Side-chain swaps in a minibinder against a bacterial nicotinamidase-related amidase

The surface that the binder covered on this bacterial nicotinamidase-related amidase was built from a strand, neighboring helices and loops. It offered hydrophobic side chains and exposed backbone among charged groups, many of them acidic. All structures and binding outcomes described here were predictions from modeled complexes, and none was measured.

Target sequence: MESKIRPDEAVLIFGDLQVGIAELPLTVSTESLKRSAWGLARLGEIFNIPTLAMTIPKSDGGLPEIIPEIDGTRTQYDKFLRTTPDSFANEAFRRAIEDTGRKTLIVCGVATEICLYWLALSGIAQGYKVYVVVDVCGGLSVRSEDAAFRRFEAAGAVMTSVVSLAGELAGDFTEPPGRDAVEVIYKMIGA

Starting binder sequence: KSKLEELREDKDSLVTEAKYLLRDPDKSEEDLEQYIKFFENLLKFVKKAGETSDEPEEYEEIIEELEEYLEKVKEALREARQ

The 82-residue binder met this surface mainly with its first two helices and the loop between them. Each mutant was made from, and compared with, the best design up to that point, called the parent sequence.

Asparagine in place of Asp24, in the binder's connecting loop, was predicted to be very harmful. Aspartate had formed a salt bridge with target Arg95 while lying near the like-charged Glu91. The neutral amide still rested against Arg95 and hydrogen-bonded to the Glu91 backbone, but the bridge was gone, and binder Arg23 now lay close to Arg95. In this setting, the acid may have helped to offset the neighboring positive charges.

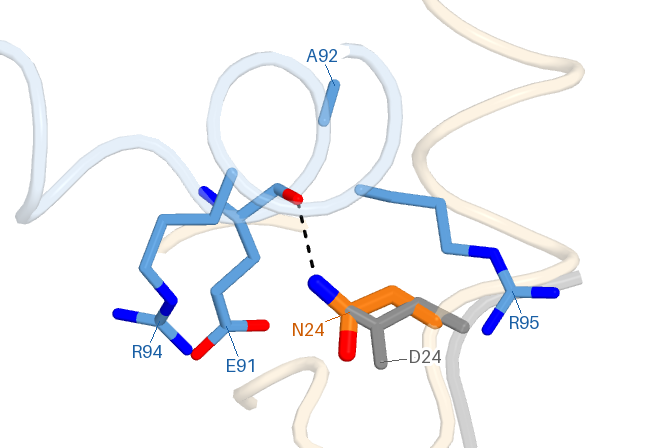
Asparagine (orange) in place of binder Asp24 (gray), with target Glu91, Ala92, Arg94 and Arg95 (blue). These views use one predicted model apiece and draw its polar contacts as dashes; the text follows the consensus of the predictions, so the two can differ.

A mutant with tyrosine in place of Asp10 in the first helix and asparagine in place of Asp31 in the second was predicted to be very helpful. Asp10 had simply touched target Leu63, whereas tyrosine lay against Leu63 and Pro64 and hydrogen-bonded to their backbone. Asn31 removed a negative charge beside target Glu91 and bonded to the backbone of Ala89 and Glu91. Broader packing and reduced repulsion were both plausible causes, but neither swap was tested alone. This mutant became the parent sequence.

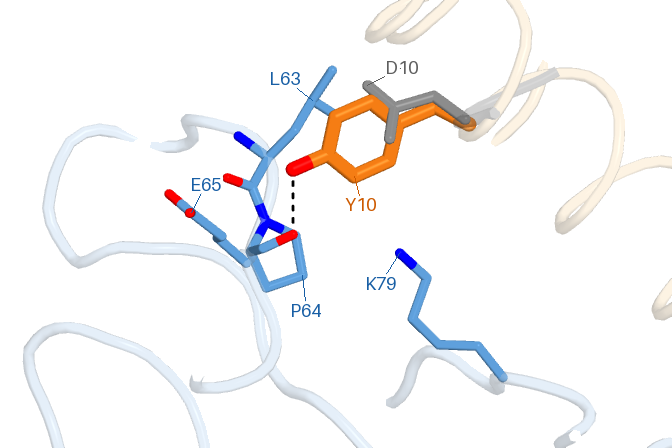
Tyrosine in place of binder Asp10, with target Leu63, Pro64, Glu65 and Lys79.

Lysine in place of Arg23, at the end of the first helix, was predicted to do great harm. Arginine had leaned on target Arg95 and formed a salt bridge with Asp99. With lysine, the binder could not be placed reliably on the target. Positive charge alone was apparently insufficient, perhaps because lysine lacks the reach and flat hydrogen-bonding group of arginine.

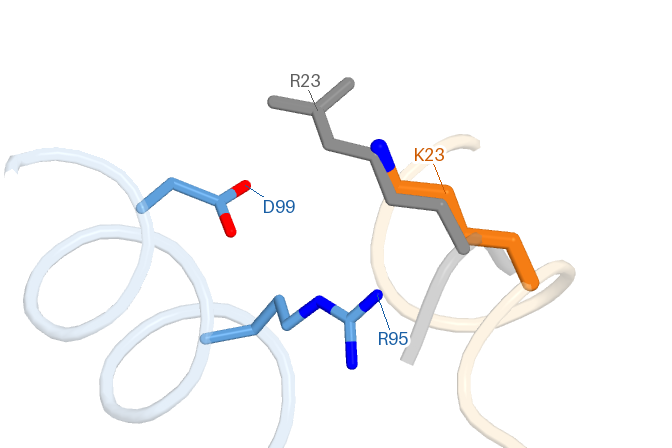
Lysine in place of binder Arg23, with target Arg95 and Asp99.

Arginine in place of Glu17 and alanine in place of Arg23, both in the first helix, were together predicted to be severely harmful. Glu17 had contacted Lys79, Phe80 and the Leu81 backbone on the target's strand. No dependable complex emerged for the mutant. Alanine could not have kept the bridge to target Asp99, but the long arginine at position 17 might also have contributed.

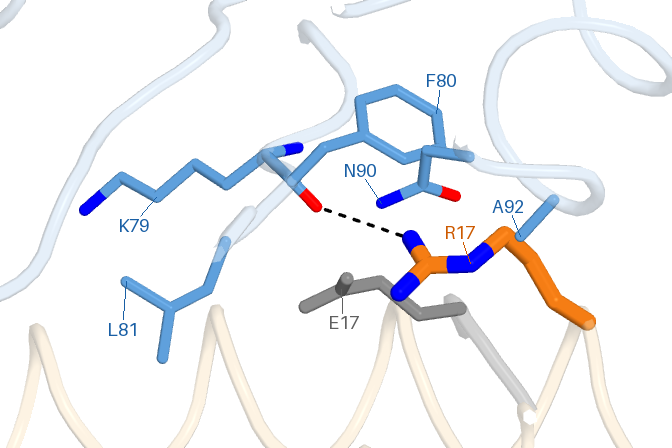
Arginine in place of binder Glu17, with target Lys79, Phe80 and Leu81.

The pairing of tryptophan in place of Tyr20 with glutamate in place of Asp24 was predicted to be highly harmful. From the first helix, Tyr20 had nestled among target Phe80, Ala92, Arg95 and Ala96 and hydrogen-bonded to Asp78, while binder Asp24 paired with Arg95. Both replacements were larger and may have crowded this region, although the mutant's position was too uncertain to show it.

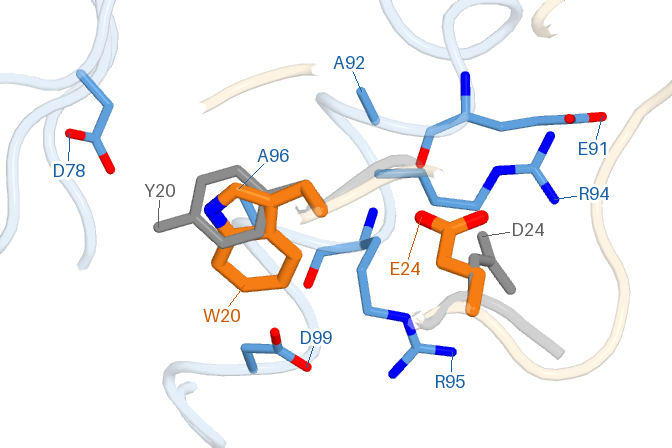
Tryptophan and glutamate in place of binder Tyr20 and Asp24, overlaid on the parent complex, with target Asp78, Ala92, Arg95 and Ala96.

With arginine in place of Lys1 and asparagine in place of Ser28, the prediction was of great harm. Lys1, at the binder's tip, had only grazed target Asp71, whereas Ser28 in the connecting loop had hydrogen-bonded to target Glu91 through both backbone and side chain. That made position 28 the likelier cause, but the swaps were not separated and the mutant had no trustworthy binding geometry.

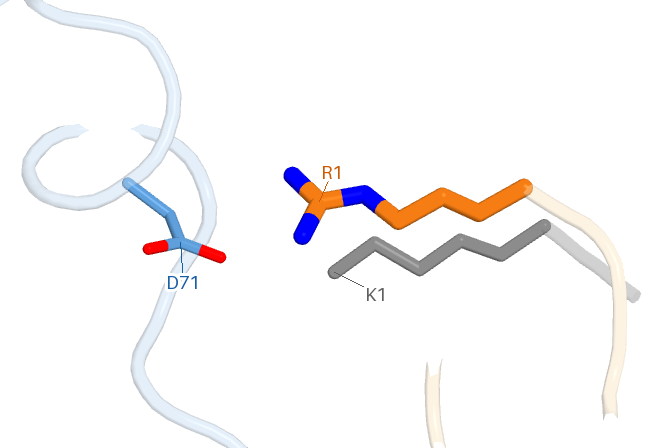
Arginine in place of binder Lys1, overlaid on the parent complex, with target Asp71.

Tyrosine in place of Asp24 was predicted to be strongly harmful. The ring lay against target Arg95 and hydrogen-bonded to Asp99, while binder Asp26 took over the salt bridge to Arg95. However, binder Tyr20 lost its contact with Arg95, and binder Ser13 its bond to the target's Lys79 backbone. The new interactions seemed to come at the cost of disturbing the first helix.

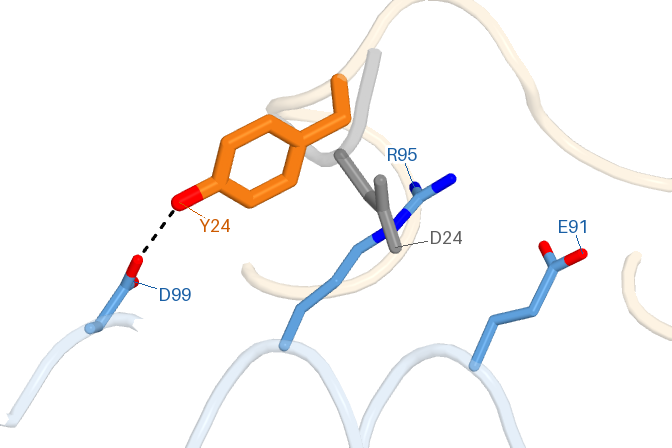
Tyrosine in place of binder Asp24, with target Glu91, Arg95 and Asp99.

Glutamine in place of Glu17, combined with serine in place of Asn31, was predicted to be harmful. Glutamine kept the glutamate's contacts and added a bond to the backbone of target Lys79. Serine hydrogen-bonded to target Glu91 but gave up the asparagine's bonds to the Ala89 and Glu91 backbone. That loss may have outweighed the gain, though neither swap could be blamed alone.

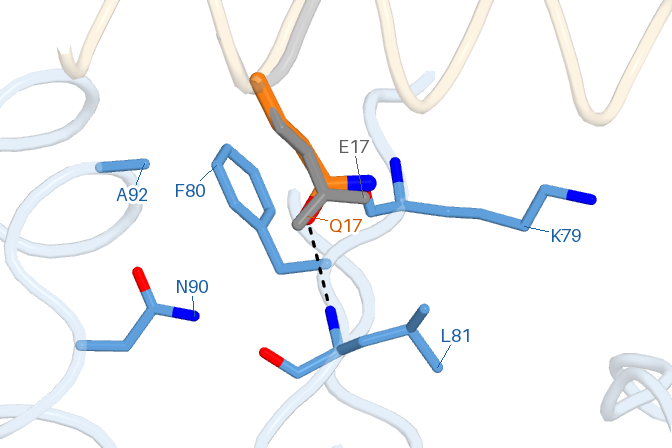
Glutamine in place of binder Glu17, with target Lys79, Phe80 and Leu81.

Serine in place of Glu17 was predicted to be helpful. The small side chain retained only the contact with target Phe80, losing those with Lys79 and Leu81, and binder Ser13 lost its bond to the Lys79 backbone. These contacts did not explain the gain. One possibility was that serine avoided the cost of partly burying a long, charged group. The swap was carried into the parent sequence.

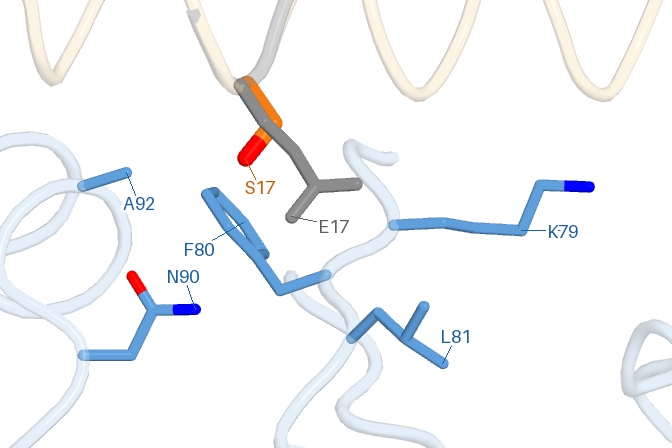
Serine in place of binder Glu17, with target Lys79, Phe80 and Leu81.

In the second helix, tyrosine in place of Phe38 was predicted to be very harmful. Phenylalanine had rested on target Leu81 and Thr83, and the mutant gave no reliable complex. Since tyrosine differs only by a hydroxyl, the site probably lacked either room or a hydrogen-bonding partner for that group.

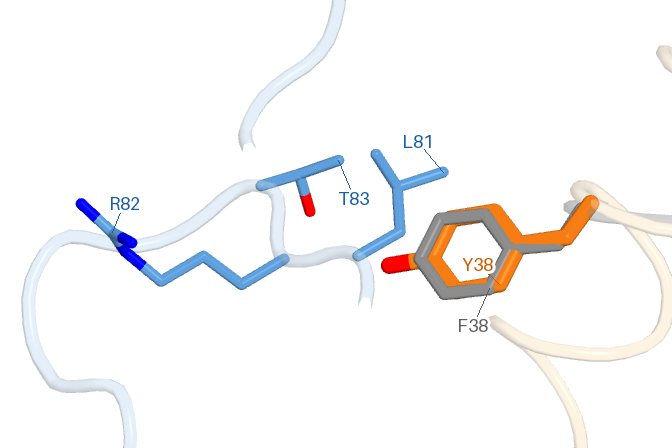
Tyrosine in place of binder Phe38, overlaid on the parent complex, with target Leu81, Arg82 and Thr83.

For tryptophan in place of Pro25, in the connecting loop, severe harm was predicted. Proline had merely brushed target Arg95, so little direct contact was at stake, yet the mutant's placement was uncertain. The bulky ring may have been hard to accommodate, or the loop may have depended on the stiffness of proline.

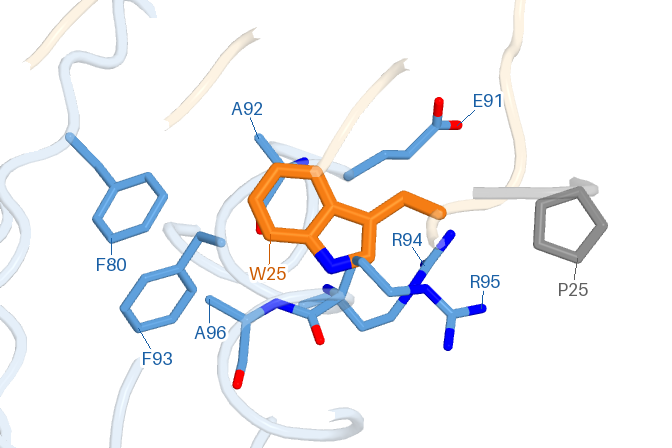
Tryptophan in place of binder Pro25, overlaid on the parent complex, with target Phe80 and Glu91 through Ala96.

Isoleucine in place of Phe45, in the second helix, was predicted to be harmless, leaving the design about level. Phenylalanine had covered target Gly62 and Leu63, while isoleucine reached only Leu63. Hydrophobic contact with the leucine appeared to suffice without an aromatic ring. The parent sequence kept Phe45.

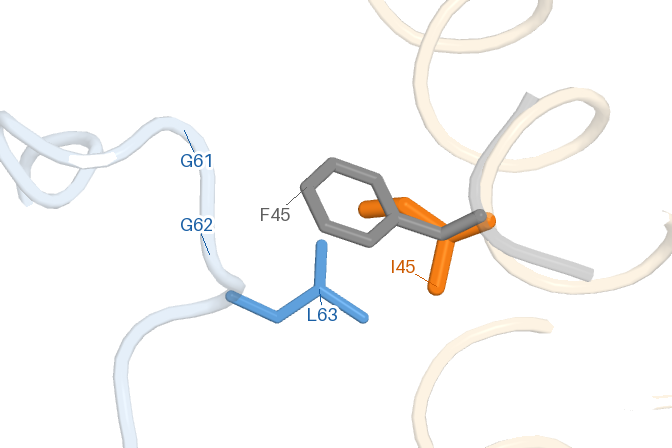
Isoleucine in place of binder Phe45, with target Gly61, Gly62 and Leu63.

Glutamate in place of Pro25 was predicted to be harmful. Like proline, it scarcely reached target Arg95, but the adjacent binder Asp24 stopped packing against Arg95 and came near the negative charge of Glu91. Taken with the tryptophan mutant, this suggested that proline served by holding its loop neighbors in position.

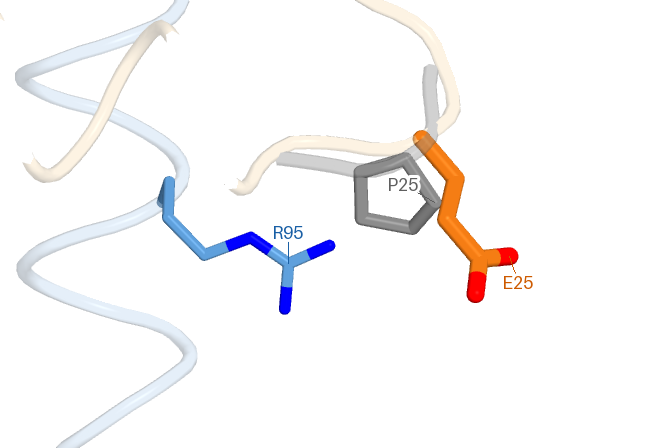
Glutamate in place of binder Pro25, with target Arg95.

Putting glutamate in place of Asn31 was predicted to be highly harmful. The amide had bonded to the backbone of target Ala89 and Glu91, and no convincing arrangement was found for the mutant. A carboxylate cannot donate hydrogen bonds as an amide does, and it would probably have been repelled by Glu91.

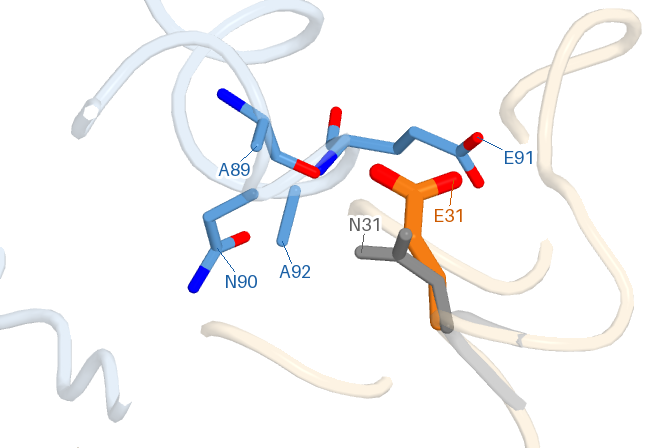
Glutamate in place of binder Asn31, overlaid on the parent complex, with target Ala89 through Ala92.

Asparagine in place of Ser17 was predicted to be harmless but of no real benefit. It preserved the contact with target Phe80 and added a bond to the Lys79 backbone, while binder Leu21 lost touch with target Ala92. Gain and loss may have canceled, and the parent sequence retained serine.

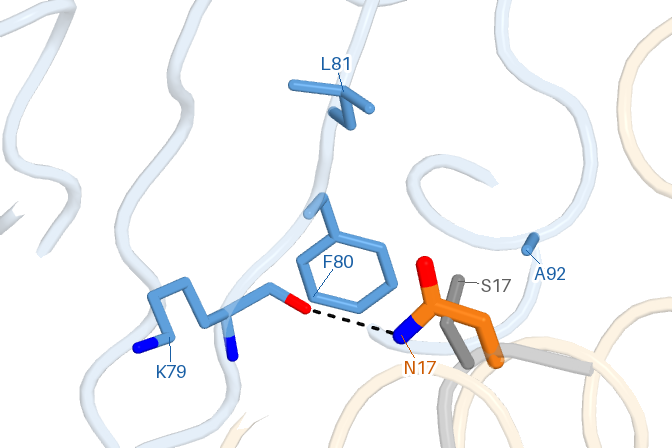
Asparagine in place of binder Ser17, with target Lys79, Phe80, Leu81 and Ala92.

Isoleucine in place of Tyr20 was predicted to do serious harm. It still touched target Ala92 and Arg95, but no longer reached Phe80 or Ala96 and could not bond to Asp78. Binder Leu21 and Tyr35 also lost contact with target Ala92, and binder Tyr10 lost its bond to the Leu63 backbone. The tyrosine at position 20 thus appeared both to fill its own site and to seat the wider interface.

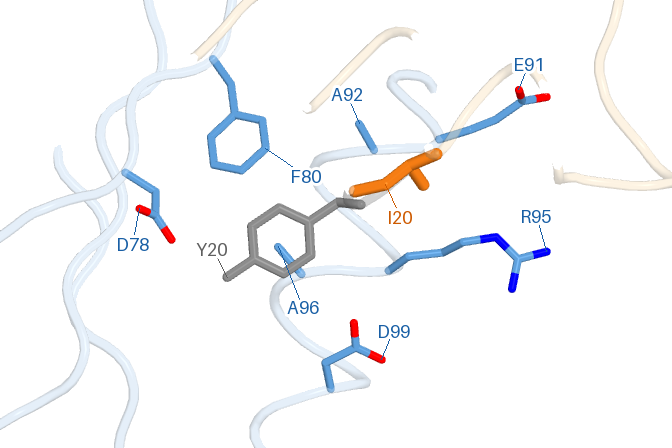
Isoleucine in place of binder Tyr20, with target Asp78, Phe80, Ala92, Arg95 and Ala96.

Histidine in place of Gln34, together with lysine in place of Phe38, was predicted to be very harmful. From the second helix, Gln34 had hydrogen-bonded to target Thr83, and Phe38 had covered Thr83 and Leu81. The mutant could not be positioned with confidence. A charge on this largely nonpolar patch was a plausible cause, although the histidine's share was unknown.

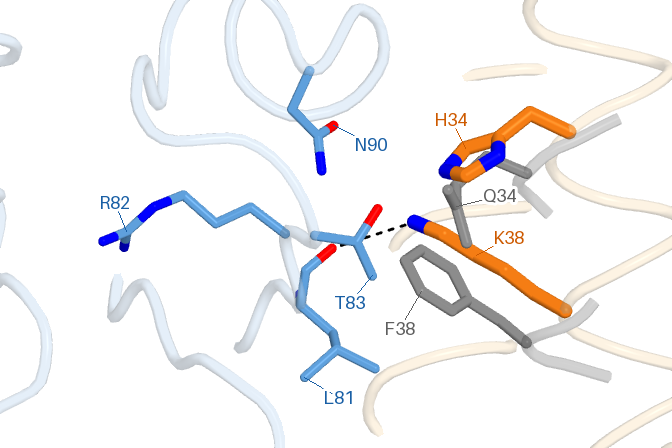
Histidine and lysine in place of binder Gln34 and Phe38, with target Leu81, Arg82, Thr83 and Asn90.

Valine in place of Asp24 and proline in place of Lys27 were jointly predicted to be harmless, with little net change. Valine gave up the salt bridge but lay against target Glu91 and Arg95, and the backbone of binder Arg23 gained a bond to Arg95. Position 27 hardly met Glu91 in either form. The bridge was therefore dispensable in this context, perhaps offset by packing or a stiffer loop. Neither swap was kept.

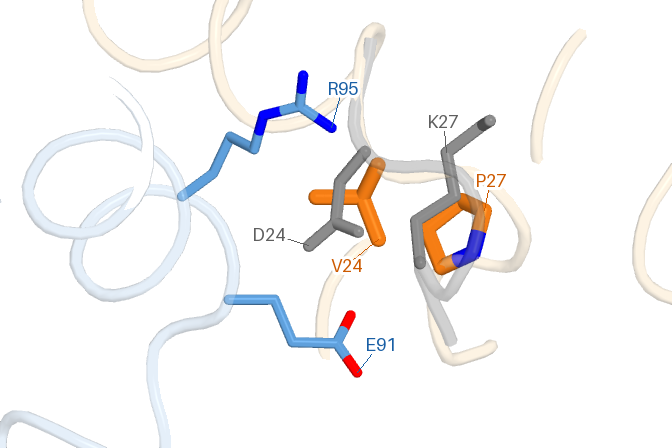
Valine and proline in place of binder Asp24 and Lys27, with target Glu91 and Arg95.

The best design overall carried tyrosine in place of Asp10, serine in place of Glu17 and asparagine in place of Asp31. It was predicted to be far better than the starting binder, and its interface was modeled with confidence.

Final binder sequence: KSKLEELREYKDSLVTSAKYLLRDPDKSEENLEQYIKFFENLLKFVKKAGETSDEPEEYEEIIEELEEYLEKVKEALREARQ

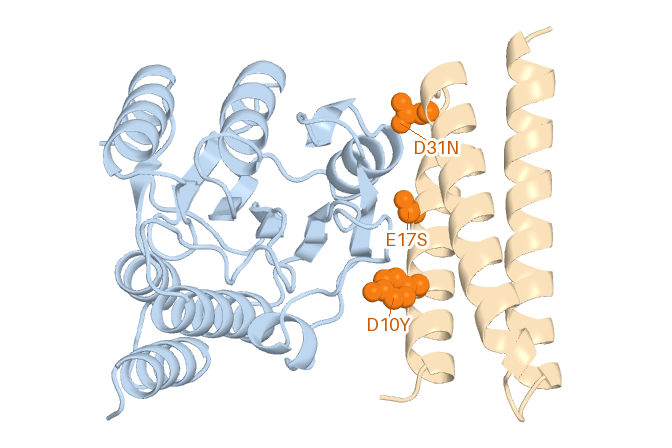
The final complex, with the target pale blue, the binder pale orange and the changed side chains Tyr10, Ser17 and Asn31 as orange spheres.

The predictions favored a binder with tyrosine at position 20, spanning target Asp78, Phe80 and the adjacent helix, arginine at 23 facing target Asp99, and phenylalanine at 38 over target Leu81 and Thr83. They also favored, as a pair, tyrosine at 10 against target Leu63 and Pro64 and a neutral amide at 31 beside target Glu91. Binder position 17 did best with a short, uncharged polar side chain, and position 45 accepted either hydrophobic residue tried. The connecting loop was best served by proline at 25 and aspartate at 24, although valine did about as well at 24 when accompanied by proline at 27.

The predictions argued against an acid at 31, asparagine or tyrosine at 24, and isoleucine at 20. Even close relatives, lysine at 23 and tyrosine at 38, were swaps to avoid, which suggested that this surface called for a particular shape at those positions as well as the appropriate charge or aromatic character.